Editing a minibinder against a prolyl 4-hydroxylase domain protein

The surface this binder covers has three parts: an exposed β-strand edge with aromatic side chains beside it, a helix that presents an arginine and a histidine, and a hydrophobic patch of leucines, tryptophans and other nonpolar residues. It belongs to a prolyl 4-hydroxylase alpha subunit Fe(2+) 2OG dioxygenase domain-containing protein from Hyphomicrobiales.

The target sequence, which may be a single domain: MFWTKGERVYDPKVREAYNCKWVDEDLAGLTCGLIGRHEKTAIARERVEPMEIVCYPPGNGSERHLDGPHRSHSIVYFLNGGYGGGELAFDSGEVFRNLPVGSAVVWQNGPEAWHACLPITSGFKWIVVSWVRHAHALGAEREIHAQFRPKVEAESA

The starting minibinder, 64 residues long: MKKIERYKDEDGNEYIDIKNKDGKNRPLYAYLRLRKSPVMRRLIKEVLGLSDEEIDEEEEEEEE

Predicted complex (target, then binder):
Amino acid sequence: MFWTKGERVYDPKVREAYNCKWVDEDLAGLTCGLIGRHEKTAIARERVEPMEIVCYPPGNGSERHLDGPHRSHSIVYFLNGGYGGGELAFDSGEVFRNLPVGSAVVWQNGPEAWHACLPITSGFKWIVVSWVRHAHALGAEREIHAQFRPKVEAESA
Amino acid sequence: MKKIERYKDEDGNEYIDIKNKDGKNRPLYAYLRLRKSPVMRRLIKEVLGLSDEEIDEEEEEEEE
């Protein structure tokens, strides 16, 4: 019926997705394994942030953004198909649509990793997002966040 | 479209390493079915409320 692993956030003035924190040690282990394979080193569990379940209803999406310089990698796990729109689209030209259920897209954060979730045109898109911090960023998260939040967004009112 | 490089990890999962296509768009991988992951099956069941039968029906689309 409802998710029970976290609280849904619902704000009718924002046309974003519904988000719910997801604490899942097995999924964090999978994230570590996938990233560690490509980095050829063990990934410390503490680098994996709490995950988020994200649900995009029709009309919703995510505007173009970067995930933040404190994060070394991002992973999107695709839980369902059968929706229209909702492409995971990168500025570099890659577009992921209608991936098989259980697929994951993994990318390294950097200035070329601008991406968006294009608007949902039908159905509902369900994903889990997992972020991995740089080891050097574990103690500096607050300052990194302040630098990453540009004043431009605060002035657009 | 030009050169698609496919890899298998040690668990047999297929993935595409998009970062090496033209030396551009590095750090991007796509795993196209984590079929050996009971974690993913459990996640789909818990989040979407699907039964094992419903998940198995989606996996059958990959056969043949």

Every structure and change in binding described here is computed rather than measured.

At the start, the binder's third strand pairs with the target's edge, its P27, Y29 and Y31 making backbone hydrogen bonds to target Q108, V106 and A104. Binder L28 sits against target F90, E94, F96 and W107, a largely aromatic cluster, and binder D9 forms a salt bridge with target R37. The binder's first helix lays V39, M40, L43, I44, V47 and L48 across the hydrophobic patch. Each mutant is made from and compared with the parent sequence, meaning the best design so far.

The first mutant is L34F+V47M, and the predicted verdict is an impaired binder. In the parent, binder loop residue L34 touches target Y77 and shares a backbone hydrogen bond with target G102, while binder V47 nestles among target W22, I53, L79 and W126. The mutant cannot be placed reliably on the target. Both replacements are hydrophobic but larger, so crowding is plausible at either site.

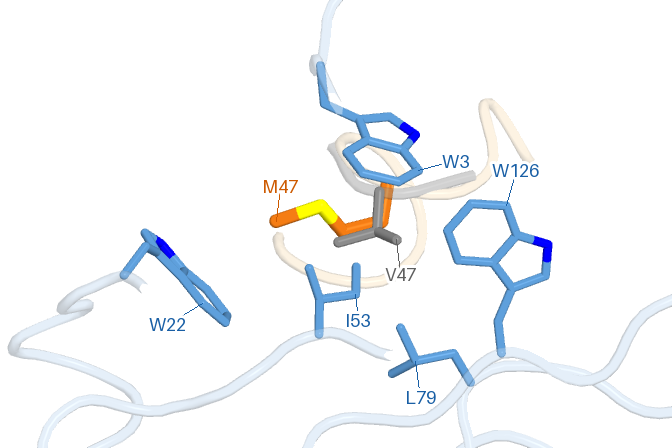
Binder edit V47M near target W22, I53, L79 and W126, with the old side chain gray, the new one orange and target residues blue. These views use one predicted model apiece and draw its polar contacts as dashes; only those that persist from model to model count as bonds in the text.

With R33W+V47G in place, predicted binding falls. Binder R33, in a loop, only grazes target P100, G102 and S103, so it has little contact to lose. Glycine at 47, however, removes a side chain from the hydrophobic patch and tends to destabilize helices. That makes V47G the likelier cause, although no dependable complex emerges to support the inference.

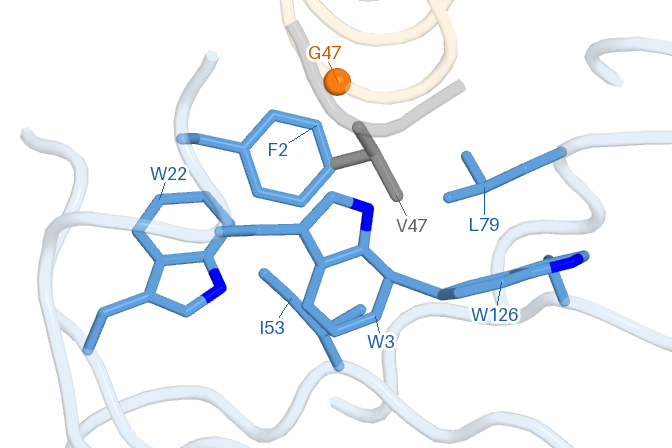
Binder edit V47G near target W22, I53, L79 and W126.

For L43F+V47L, computed affinity drops relative to the parent sequence. Binder L43 lies one helical turn from V47, against target W22, L27, L79 and V128. The mutant's position is uncertain, but enlarging two neighbors on one face may keep the helix from seating. Hydrophobic side chains have to match a surface in shape as well as chemistry.

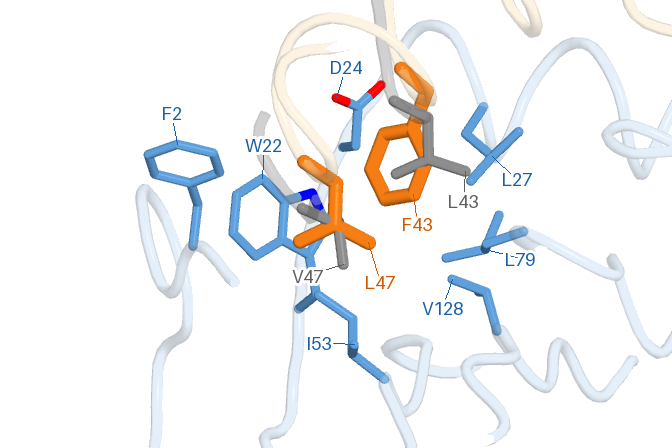
Binder edits L43F+V47L near target W22, L27, I53, L79 and V128.

Y31T+E58L on the binder leaves predicted binding about level, and the parent sequence is kept. Binder Y31 rests on target L34 and V106 and hydrogen-bonds to target H38, whereas threonine merely brushes target F96, A104 and V105. In the binder's second helix, leucine at 58 loses the glutamate's contact with target V101. The binder shifts, giving up the D9 salt bridge while bringing its Y15 onto target R37 and its P27 onto target S92 and A113. Gains and losses may roughly cancel.

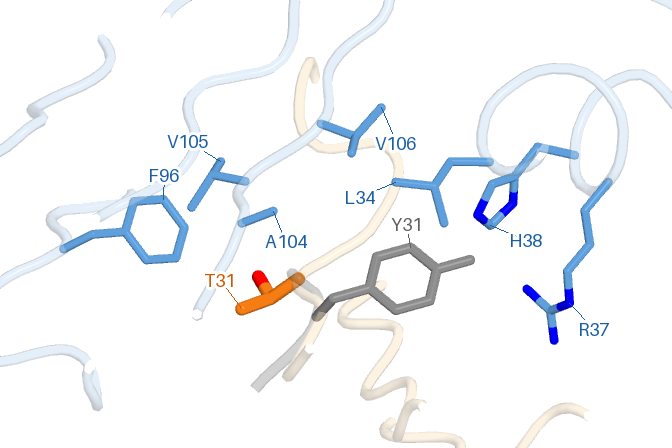
Binder edit Y31T near target L34, H38, F96 and V106.

Modeling suggests that D9H+L43R greatly loosens binding. Histidine removes the negative charge that pairs with target R37, and arginine brings a positive charge to a site lined by target W22, L27, L79 and V128. No trustworthy arrangement of the complex results. Burying an unpaired charge is costly, so L43R is a reasonable suspect, though the lost salt bridge may contribute.

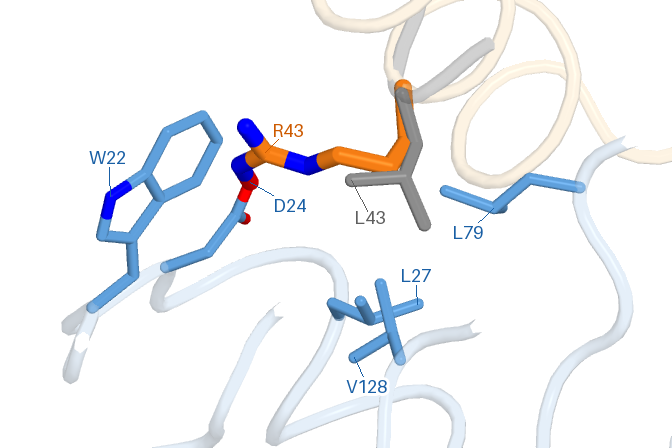
Binder edit L43R near target W22, L27, L79 and V128.

The D9S+I44Y mutant is expected to bind less tightly than the parent sequence. Serine cannot keep the salt bridge to target R37, and a bulky tyrosine replaces the helix isoleucine that leans on target L79. With the new contacts unresolved, lost attraction and poor fit cannot be told apart.

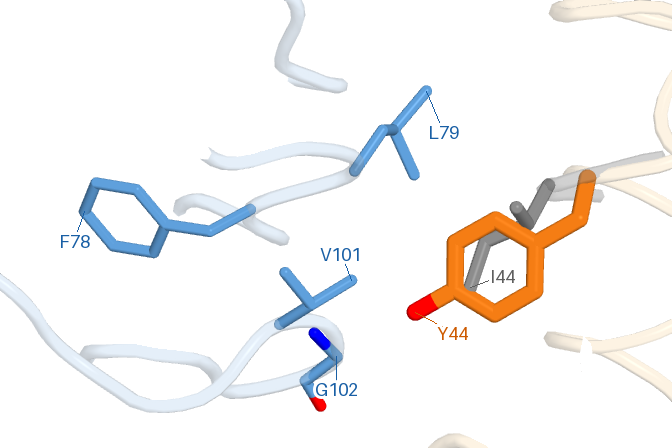
Binder edit I44Y near target F78, L79, V101 and G102.

For D17E+E46S, the predicted verdict is an improved binder. Position 17, in the binder's second strand, makes no lasting contact before or after. In the first helix, E46 only skims target W22, while S46 rests against target Y10 and makes a backbone hydrogen bond to it. Binder R26 also gains a hydrogen bond to target Q108 and binder I44 reaches target V101, although binder L43 leaves target W22. The smaller serine may let the helix settle differently, but neither edit is tested alone. This mutant becomes the parent sequence.

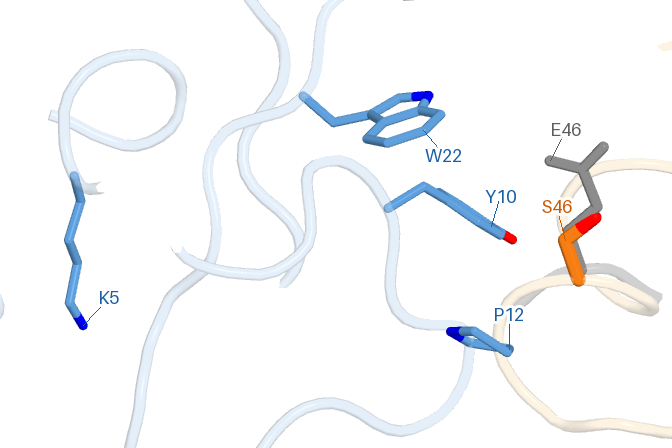
Binder edit E46S near target Y10 and W22.

With E10L+I18L+N20R+L32F in place, modeled binding falls. Binder position 10 loses a faint contact with target R37, and strand position 18 stays on target F96. The new loop arginine at 20 hydrogen-bonds to target S92 and touches target E112, while binder position 32 trades a backbone hydrogen bond to target S103 for packing against target P100. These contacts do not readily explain the decline, and they show that new interactions need not add up to a better design.

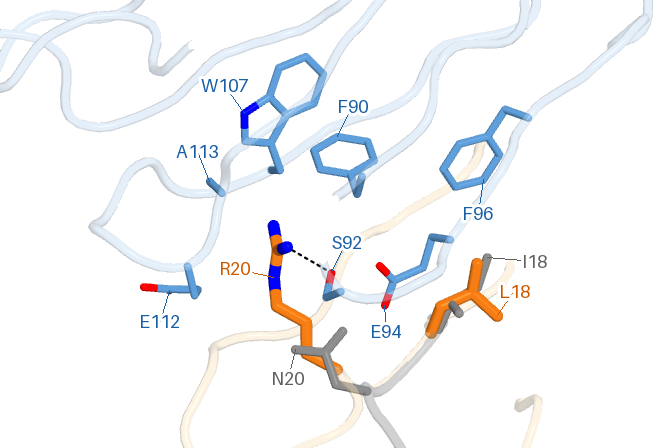
Binder edits N20R+I18L near target S92, F96 and E112.

For L34F+S46K, predicted affinity falls below that of the parent sequence. The binder shifts, and its residue 34 leaves target Y77 and the backbone of G102 for target L30 and L34. Lysine at binder 46 lies against target W22, abandoning the serine's interactions with target Y10. Either loss could matter, and L34F has now appeared in two unfavorable combinations.

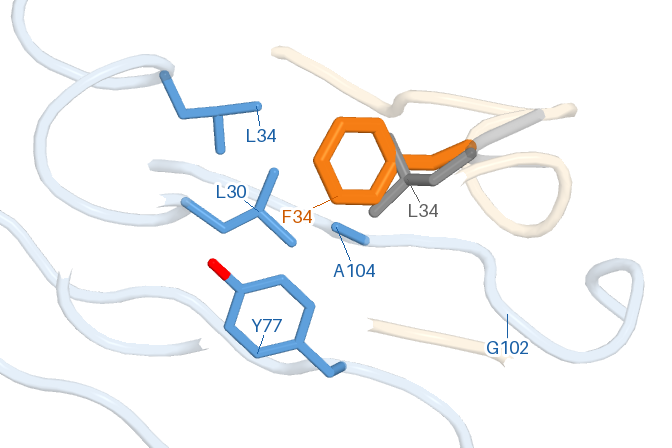
Binder edit L34F near target L30, L34, Y77 and G102.

E10Q+K21N+L43R on the binder sends computed binding sharply down. Binder loop residues E10 and K21 have little or no contact with the target, whereas L43 sits on target L27 and V128. The mutant has no reliable docked structure. This second large loss with L43R occurs with binder D9 intact, strengthening the inference that the patch does not tolerate arginine here.

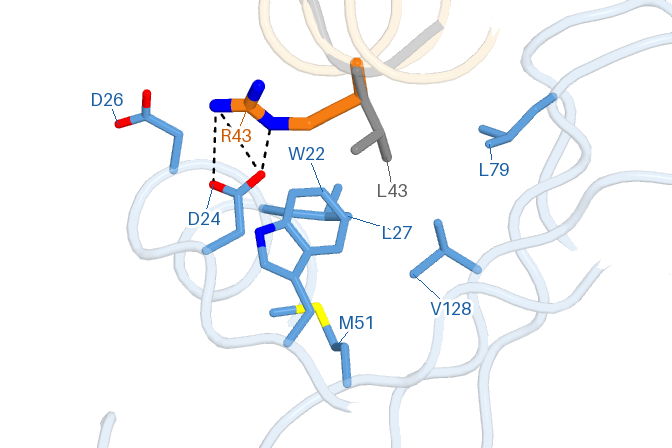
Binder edit L43R near target L27, M51, L79 and V128.

The modeled complex suggests that P27M+Y29A tightens binding. Binder P27 has no stable contact in the current parent, but M27 occupies the cluster of target F90, E94, F96 and W107. Binder L28 takes over the former role of Y29, touching target H38 and pairing with the backbone of target V106, while A29 makes only glancing contact. Binder R26 now pairs with the backbone of target Q108. In effect, the strand slips by one residue. Removing proline, which lacks a backbone NH and suits strands poorly, may permit this register, and alanine may ease it by taking little room. Both edits are carried forward.

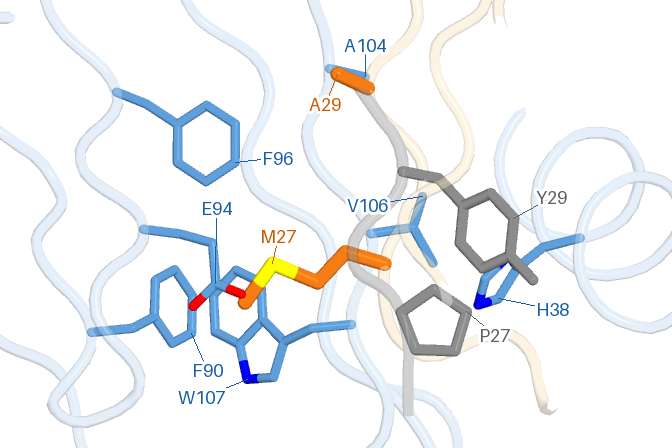
Binder edits P27M+Y29A near target H38, F90, F96, V106 and W107.

The L28I+A29V+L43F mutant is predicted to bind less tightly than the parent sequence. Binder I28 keeps the backbone bond to target V106 but no longer packs against that residue. Binder V29 presses on target F96 and V105, and binder F43 adds target W22, D24 and I53 to the leucine's contacts. The wider contact brings no net benefit, perhaps because the larger side chains fit with strain, as is also possible for L43F+V47L.

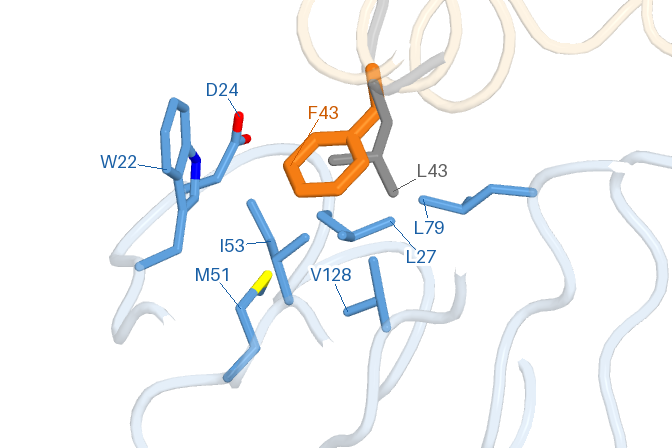
Binder edit L43F near target W22, D24, L27, I53, L79 and V128.

For N25P+R26I+L28M+L50I, the computed verdict is an improved binder. Binder M28 retains the leucine's interactions with target H38 and V106 and extends to target L34 and R37, suggesting that a long, flexible side chain suits the space beside the target helix. Binder P25 gains a backbone hydrogen bond to target Q108, and binder I26 preserves the strand pairing there. Binder loop position 50 remains out of contact. The four edits share the credit and all enter the parent sequence.

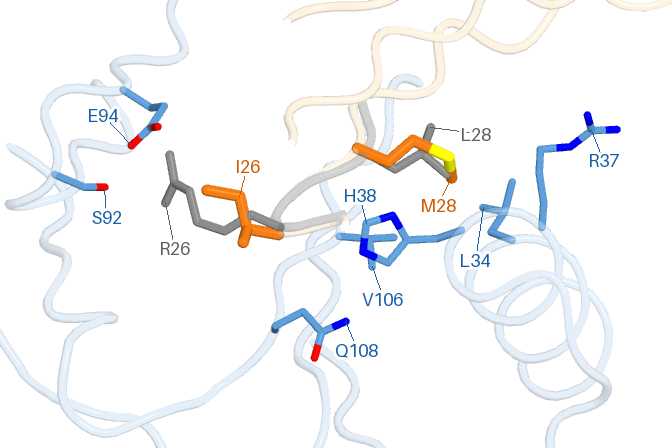
Binder edits L28M+R26I near target L34, R37, H38, V106 and Q108.

With K19R+L34R in place, predicted binding falls. Position 19, in the binder's second strand, holds a positive charge near target K40 with either side chain. Binder L34 by now rests on target V101, and arginine keeps that contact while adding a hydrogen bond to the valine's backbone. Binder Y31 loses contact with target S103, but the contacts offer no clear cause for the result.

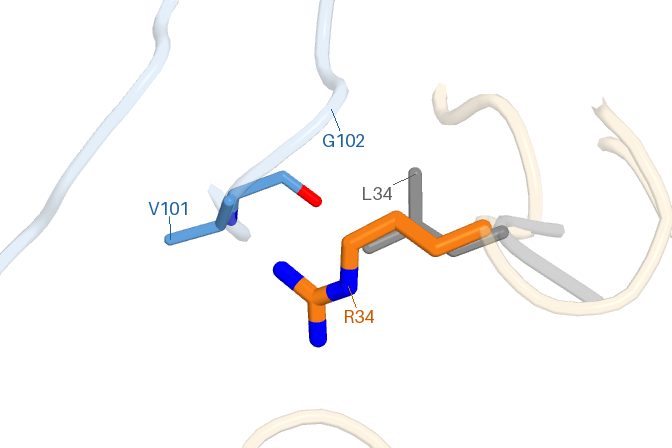
Binder edit L34R near target V101 and G102.

For L34R+E58I, modeled affinity falls relative to the parent sequence. Binder R34 makes the same hydrogen bond, and binder I58 settles against target V101, which the glutamate only grazes. Since this mutant and the previous one share L34R, one inference is that the hydrogen bond does not repay the cost of drawing arginine out of water.

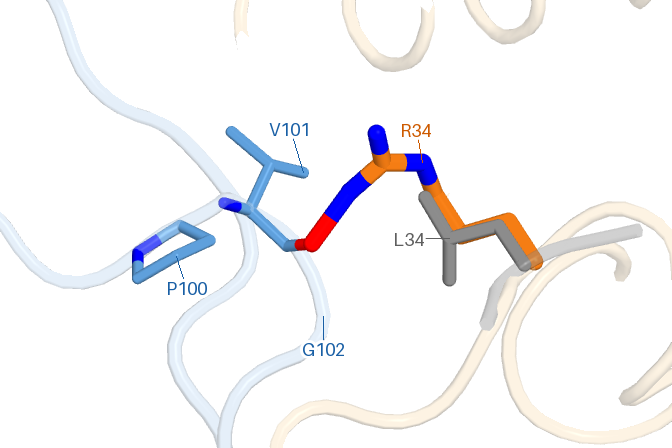
Binder edit L34R near target P100, V101 and G102.

K19R+S37N+E58I on the binder moves predicted binding up, and all three edits are kept. Binder R19 remains near the like charge of target K40, loop position 37 still only brushes target L30, and I58 again packs against target V101. That nonpolar contact is the most visible gain, though its effect is not isolated. K19R and E58I each appear in a poorer design alongside L34R, which points further to that arginine as the liability. Binder Y31 loses target S103 here too, so that loss alone is unlikely to explain the earlier declines.

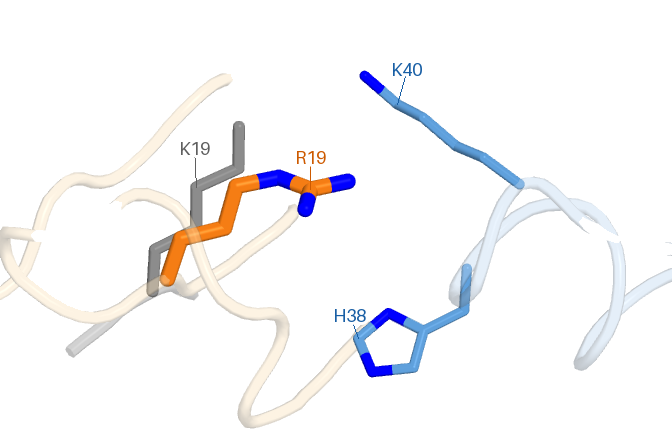
Binder edit K19R near target H38 and K40.

This last mutant is the best design overall, with a confidently modeled interface and predicted binding far better than at the start. It carries D17E+K19R+N25P+R26I+P27M+L28M+Y29A+S37N+E46S+L50I+E58I.

Its sequence: MKKIERYKDEDGNEYIEIRNKDGKPIMMAAYLRLRKNPVMRRLIKSVLGISDEEIDEIEEEEEE

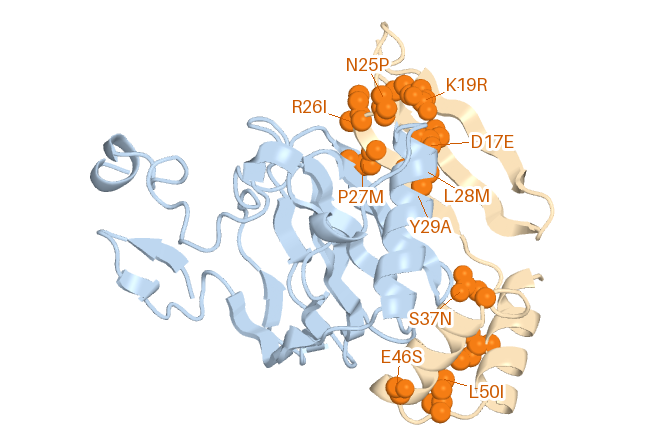
The whole final complex, with the target pale blue, the binder pale orange and side chains that differ from the start as orange spheres.

The predictions favor a binder that pairs a strand with the target's edge, using the backbone at positions 26, 28 and 30 to meet target Q108, V106 and A104. Flexible hydrophobic side chains suit this strand, with methionine at 27 facing the aromatic cluster and methionine at 28 facing the target helix, followed by a small alanine at 29. Polar contacts line the rim of the final model, where binder K2 and D9 form salt bridges with target E94 and R37, and binder E17 hydrogen-bonds to target H38.

On the hydrophobic patch, the predictions favor keeping moderately sized aliphatic residues at binder L43, I44 and V47, with a small serine at 46. Near target V101 they favor nonpolar L34 and I58. They argue most strongly against arginine at binder 43. More tentatively, since each edit comes with others, they disfavor aromatic rings at 34, 43 and 44, arginine at 34, enlarging or removing the side chain at 47, and giving up the negative charge at 9.